Student: The target is collagen triple helix repeat-containing protein 1-like, from Ciona intestinalis: MSLGPIQSCTFNKMLSSTALKVEWHGSTRIKCLDQNPCCNRWYFTFDGSECRDPQPIEGLVYVDDGNATLNIHRHMSVVGLCTGLNQGLVDVGFAIGNCDGGYVRGYTRTGWNSASRIIIQEIPVN

The starting minibinder is: MTVAEELRAAGLKLKKLIVEVRDDSDDDDDDDDPFRVKVTPEDAGSTIRFRNIRITVTAIYEPIN

Folding the sequences together gives this model.
Amino acid sequence: MSLGPIQSCTFNKMLSSTALKVEWHGSTRIKCLDQNPCCNRWYFTFDGSECRDPQPIEGLVYVDDGNATLNIHRHMSVVGLCTGLNQGLVDVGFAIGNCDGGYVRGYTRTGWNSASRIIIQEIPVN
Amino acid sequence: MTVAEELRAAGLKLKKLIVEVRDDSDDDDDDDDPFRVKVTPEDAGSTIRFRNIRITVTAIYEPIN
Repeated sequence: MSLGPIQSCTFNKMLSSTALKVEWHGSTRIKCLDQNPCCNRWYFTFDGSECRDPQPIEGLVYVDDGNATLNIHRHMSVVGLCTGLNQGLVDVGFAIGNCDGGYVRGYTRTGWNSASRIIIQEIPVN
Repeated sequence: MTVAEELRAAGLKLKKLIVEVRDDSDDDDDDDDPFRVKVTPEDAGSTIRFRNIRITVTAIYEPIN
């Protein structure tokens, strides 16, 4: 399967001055191929772009052992606040991509055989 | 008019959106993370199904200040 968005949630943001707090909680895993290390990242997007202010909201899984039989599902939480988003409808996406630094992607699974969740909340900030 | 629009007209704003996914897949050997579906607060109270997953949406509203 290709990398990219896996879930999209519409949130109607009341004010431009607030932050959106976003959380993903669930199991993730990667399987590397051909004894090479591999790395993938899970990240949030806001209308198709990652958070700029203060920074991207992401988590990653890196496996240094490329043995194809190594298959570990582990809990991961990806949590952050994003500011500078316009009021109105915001498409909050959760997506999978390559890690920075030229690492090879692995085979990914997200939330396999389990429960997972996304929580989005508008937060006043000053 | 949608439920969200009706609530907004009644002076309520969305405080929190919770999207819960239950995956019942038993096949774990392949790369299998397709785009699921887009959900909105209007999906609250219904079960959305996509392949071997079930999605539920909870939308929590509060008064506009």

Where do they meet?

Tutor: The binder's first strand pairs with the target strand around Ser116 to Ile120, and its second runs along target Gln7 to Thr10. Between them, an aspartate-rich binder loop lies against target Arg29, Arg109 and Trp112. Nothing here comes from an assay: the structures and all effects on binding are predictions.

Student: What does D31P+F35N do?

Tutor: Predicted binding is weaker. Binder Pro31 still touches target Tyr107 but lacks the aspartate's salt bridge to Arg105 and hydrogen bonds to Thr108. Binder Phe35 covers target Pro5 through Ser8, a stretch the smaller, polar asparagine only grazes. Either loss could be responsible.

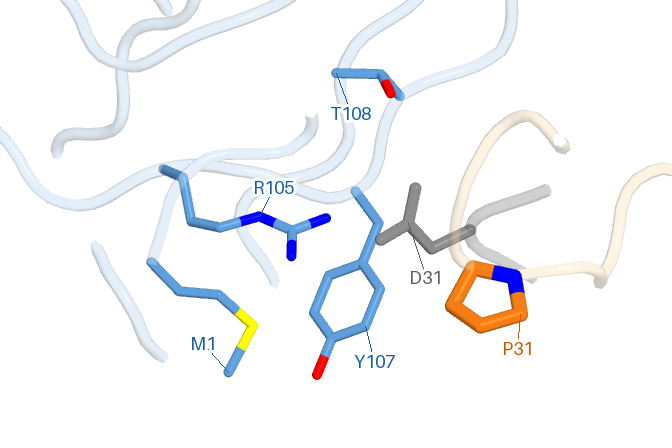
D31P is shown with the old side chain gray, the new one orange, and target Met1, Arg105, Tyr107 and Thr108 blue. Dashes in these pictures mark polar contacts in a single prediction; the text goes by what most predictions agree on, which may be fewer bonds.

Student: And R8V+R36I?

Tutor: The modelled interaction is about the same, so neither swap is kept. Binder Val8 rests against target Met14. Binder Ile36 loses the arginine's hydrogen bond to target Thr110, but retains the backbone pairing with Ile6 and packing on Ile6 and Gln7, which need no charge.

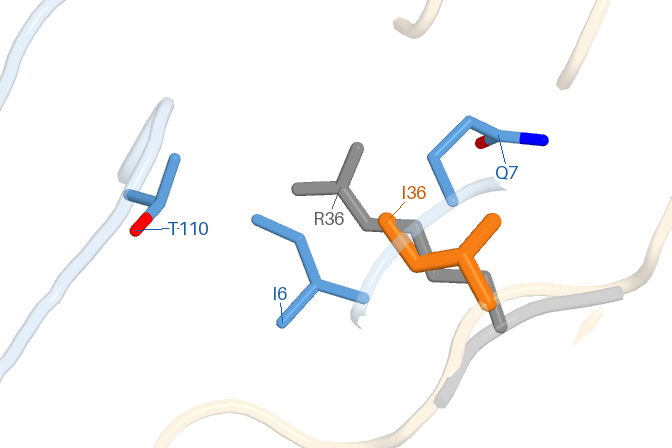
R36I is shown with target Ile6, Gln7 and Thr110.

Student: What about K15R+D27N?

Tutor: Predicted binding hardly changes, and the starting design stays. Binder Arg15 gains a backbone hydrogen bond to target Glu122. Binder residue 27 bonds to target Arg109 and Trp112 through its backbone either way, which may be why its charge seems dispensable.

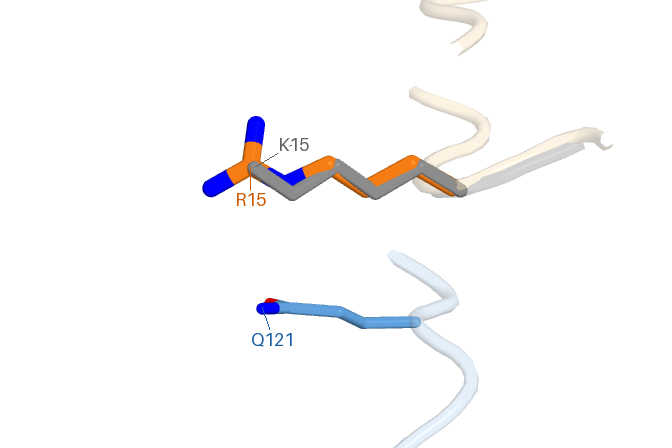
K15R appears beside target Gln121.

Student: How does L17P+V37I fare?

Tutor: The modelled interaction gets much weaker. Originally, binder Leu17 nestles against target Phe11 and Ile120 and pairs with the Ile120 backbone, while binder Val37 hydrogen-bonds to target Gln7. The variant cannot be placed reliably, so its contacts are unknown. Proline lacks an amide hydrogen and plausibly breaks the strand pairing, though V37I may contribute.

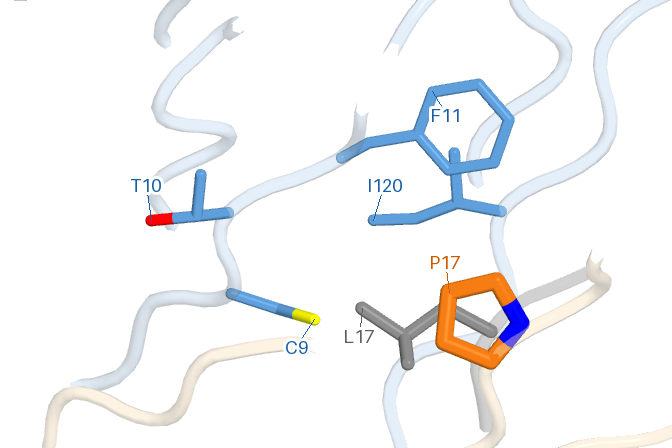
L17P is shown with target Cys9, Thr10, Phe11 and Ile120.

Student: What happens with D31Q+R36K?

Tutor: Predicted binding is far weaker. The binder's neutral Gln31 gives up the salt bridge to target Arg105 and the hydrogen bonds to Thr108. Binder Lys36 touches target Pro5 and Ile6 but no longer hydrogen-bonds to Ile6 or Thr110. Binder Asp23 also loses packing on target Trp112 and Asn113, suggesting a disturbance across the loop.

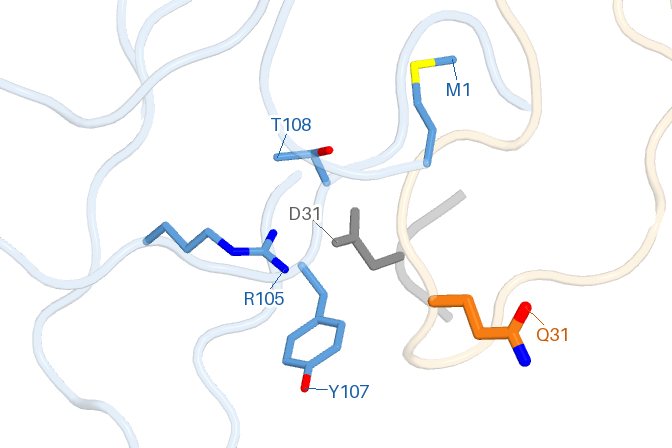
D31Q appears with target Met1, Arg105, Tyr107 and Thr108.

Student: And D28A+K38E?

Tutor: This variant's modelled interaction is much weaker. Binder Asp28 forms a salt bridge with target Arg29, hydrogen-bonds to Asn71 and His73, and leans on Trp112; alanine only skims that site. Binder Glu38 also largely loses the lysine's contact with target Ser8. Losing the polar network is a likely cause, but the swaps aren't separated.

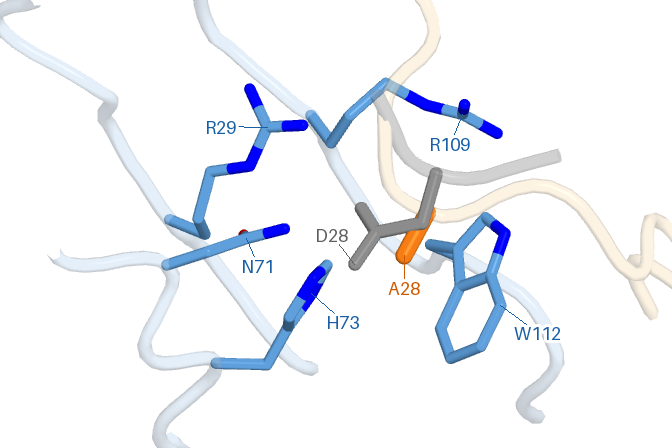
D28A is shown among target Arg29, Asn71, His73, Arg109 and Trp112.

Student: What does K15V+D32Y give?

Tutor: Essentially unchanged predicted binding, so it isn't carried forward. Binder Val15 adds a backbone bond to target Glu122. Binder Tyr32 keeps the contact with target Arg109, reaches Met1 and makes backbone bonds to Thr108 and Arg109. These extra contacts bring no evident benefit.

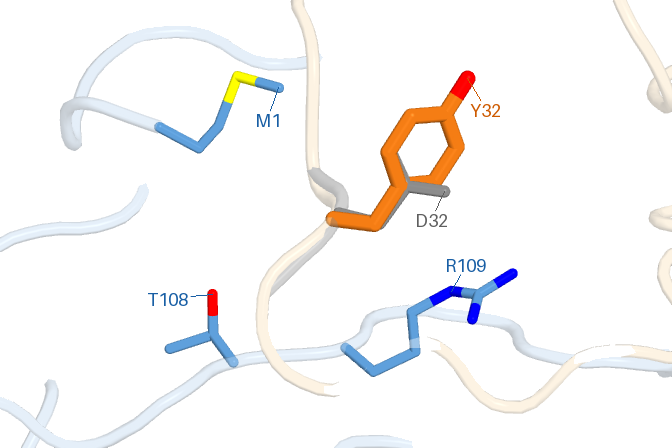
D32Y appears with target Met1, Thr108 and Arg109.

Student: How about K13L+D23L?

Tutor: Predicted binding becomes much weaker. Binder residue 13 touches target Met14 either way. Binder Leu23 has backbone pairing, but loses the aspartate's packing on target Trp112 and Asn113, and its side chain cannot hydrogen-bond to the Asn113 backbone. Binder Asp31 loses contacts too, so Asp23 may help position the loop.

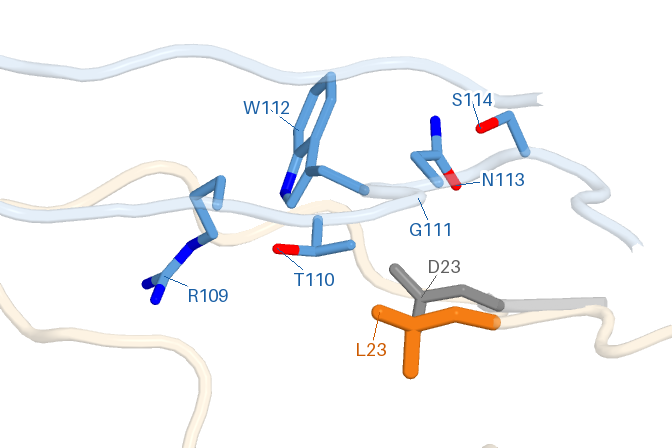
D23L is shown against target Arg109 through Ser114.

Student: And V39I+I64A?

Tutor: The modelled interaction gets weaker. Binder Ile39 preserves valine's backbone bonds to target Ser8 and Thr10 and its packing on Cys9, while the short binder Ala64 loses target Met14. Binder Asp33 also sheds contacts with target Thr108 and Arg109. Those losses or the added bulk at 39 could explain it.

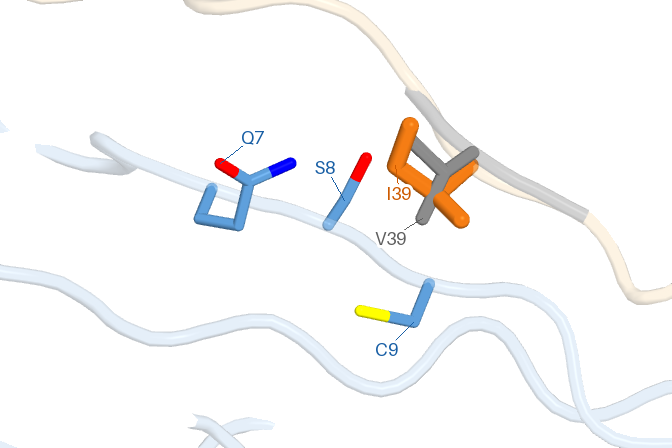
V39I appears beside target Gln7, Ser8 and Cys9.

Student: What comes of A4V+V21I?

Tutor: Predicted binding is stronger, making this the best design so far. In the binder's helix, Val4 reaches target Asn12, Met14 and Gly88, where alanine has no lasting contact. Binder Ile21 keeps the backbone bond to target Ser116. Target Met14 gains a hydrogen bond from binder Arg8 but loses binder Ile64. The larger nonpolar side chains may fit more snugly, though neither earns the credit alone.

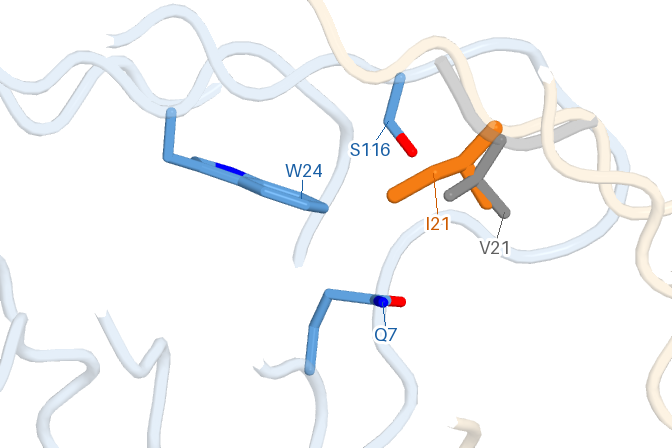
V21I is shown with target Gln7, Trp24 and Ser116.

Student: On that background, what does D30A+F35R do?

Tutor: It makes the modelled interaction weaker. Binder Ala30 gains backbone bonds to target Arg29 and Arg109, but binder Arg35 merely brushes target Pro5, and binder Asp28 and Asp31 lose salt bridges. As with F35N, the ring's broad contact disappears, hinting that this patch prefers a flat, nonpolar partner.

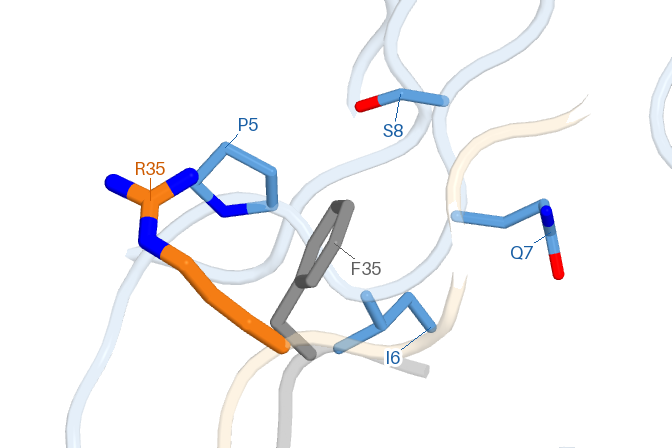
F35R appears with target Pro5, Ile6, Gln7 and Ser8.

Student: And R8W+D32N?

Tutor: Predicted binding holds level, and neither swap stays. Binder Trp8 lies against target Met14 without arginine's hydrogen bond. Binder Asn32 reproduces the aspartate's backbone bond to target Thr108 and contact with Arg109, so charge seems unnecessary there.

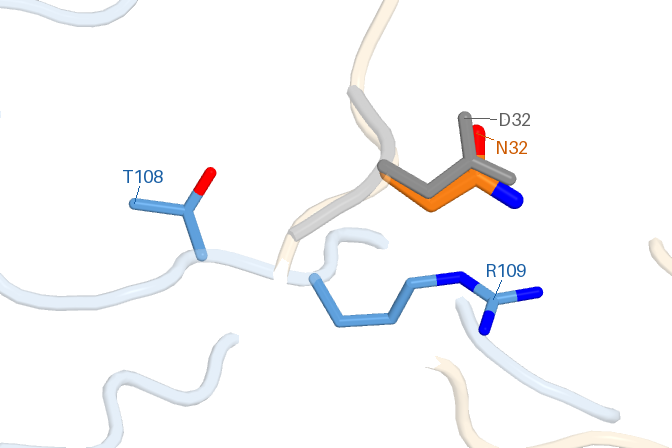
D32N is shown beside target Thr108 and Arg109.

Student: What about D27E+P34V?

Tutor: There is little change in the modelled interaction, so the best design so far stands. Binder Glu27 makes the same backbone bonds to target Arg109 and Trp112, and binder Val34, like proline, scarcely meets the target. The salt bridge to target Arg105 passes from binder Asp31 to Asp32, suggesting that neighboring acids can cover for each other.

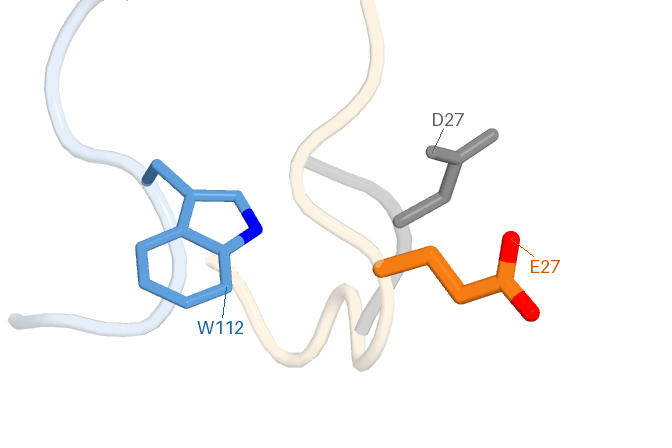
D27E appears next to target Trp112.

Student: How does E20Q+D28E compare?

Tutor: Predicted binding is similar, and the pair is left behind. Binder Gln20 loses the salt bridge to target Arg117. Binder Glu28 preserves the links to target Arg29, Asn71, His73 and Trp112 and adds backbone bonds to Arg29 and Arg109. Either the lost bridge matters little or the swaps offset each other.

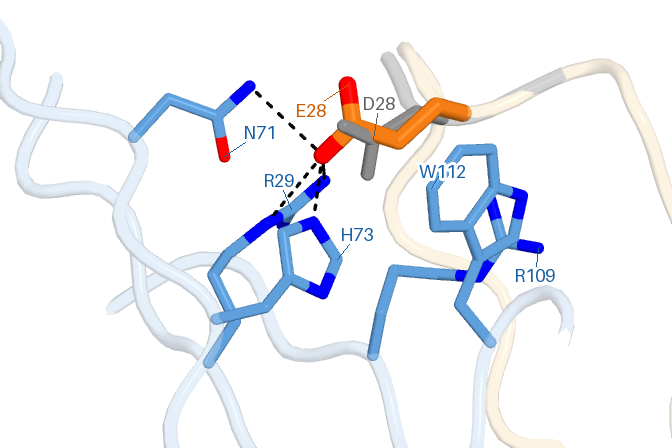
D28E is shown among target Arg29, Asn71, His73, Arg109 and Trp112.

Student: And K15V+D28P?

Tutor: The modelled interaction gets stronger, and both swaps join the best design so far. Binder Val15 pairs with the backbone of target Glu122, which lysine only grazes. Binder Pro28 gives up the salt bridge, yet stays against target Trp112 and bonds to Arg29, Asn71 and His73 through its backbone. Binder Ser25 and Asp29 gain bonds to target Arg109 and Lys31, respectively. Proline may stiffen the loop in a suitable shape. The unchanged prediction for K15V+D32Y points toward D28P, but doesn't isolate it.

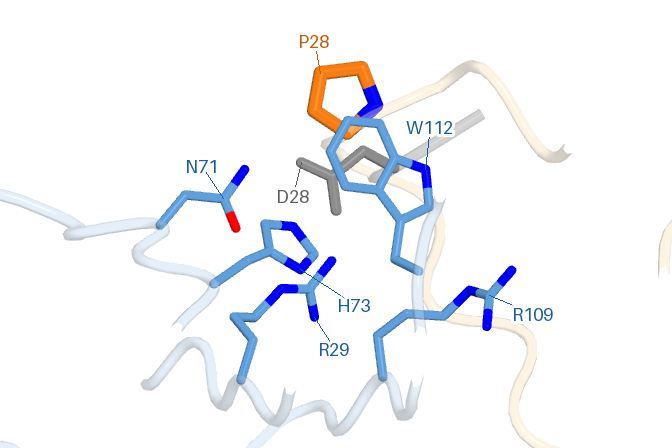
D28P is shown among target Arg29, Asn71, His73, Arg109 and Trp112.

Student: What does K13A+V39E do from there?

Tutor: Predicted binding is far weaker. Binder Ala13 nearly loses target Met14. Binder Glu39 keeps the backbone bond to target Ser8 but loses Thr10 and the packing on Cys9, while binder Phe35 slips off target Pro5 and Ile6. A carboxylate probably suits the nonpolar contact with target Cys9 poorly.

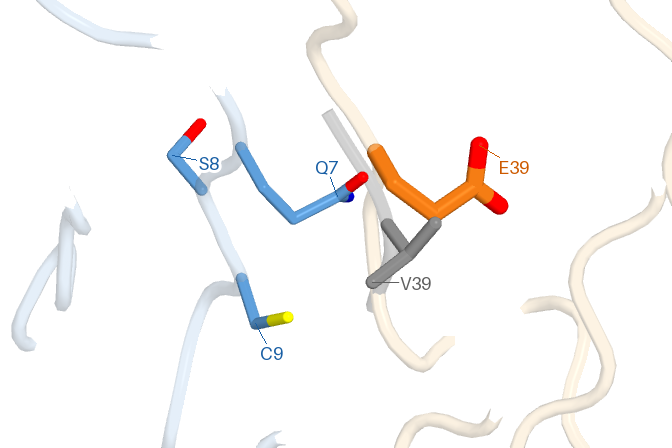
V39E appears beside target Gln7, Ser8 and Cys9.

Student: And K16L+R22P?

Tutor: The modelled interaction becomes much weaker. Binder Leu16 keeps target Gln121 but loses Ile119, and binder Pro22 has only a glancing contact with target Ser114, where arginine packs. Both swaps sit in the first strand, which proline may distort, though the lost packing could also count.

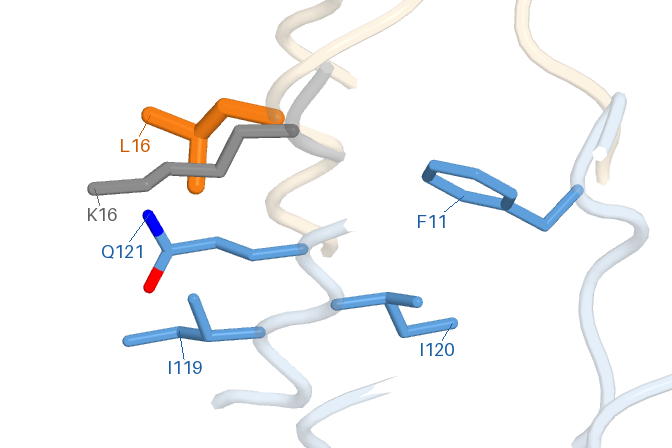
K16L is shown with target Phe11, Ile119, Ile120 and Gln121.

Student: Which design comes out best overall?

Tutor: The one carrying A4V+K15V+V21I+D28P, whose predicted binding is much stronger than the starting design's, with a confidently modelled interface: MTVVEELRAAGLKLVKLIVEIRDDSDDPDDDDDPFRVKVTPEDAGSTIRFRNIRITVTAIYEPIN

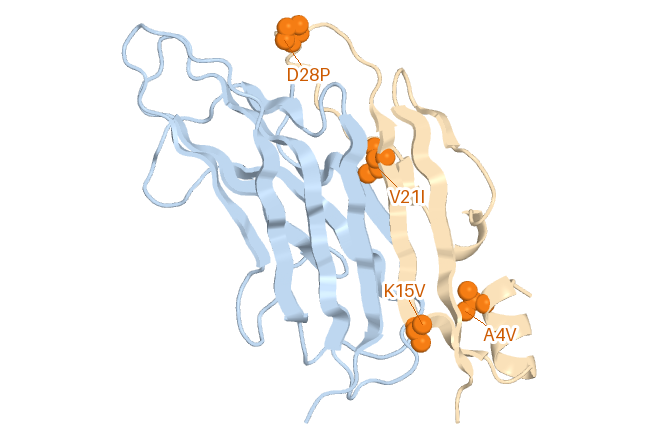
The final complex has the target in pale blue and the binder in pale orange, with side chains changed from the start as orange spheres.

Student: So what does this target want from a binder?

Tutor: The predictions favor two strands paired with the target's backbone and backed by nonpolar side chains: binder Leu17 against target Phe11 and Ile120, and binder Val19 and Val39 against target Cys9. They also favor binder Val4 together with Ile21, and Val15 together with Pro28.

Between the strands, they favor aromatic Phe35, polar Asp23 and a binder residue 28 that engages target Arg29, Asn71, His73 and Trp112, as either acid or proline does. Binder Asp31 and Asp33 supply further polar contacts, while binder positions 8, 27, 32 and 34 appear tolerant.

Because the swaps come in pairs, single-position lessons are inferences. Still, the predictions argue against proline at binder strand positions 17 and 22, charge or extra bulk at 39, polar replacements at 35, leucine at 23, alanine at 28 and removing the acid at 31.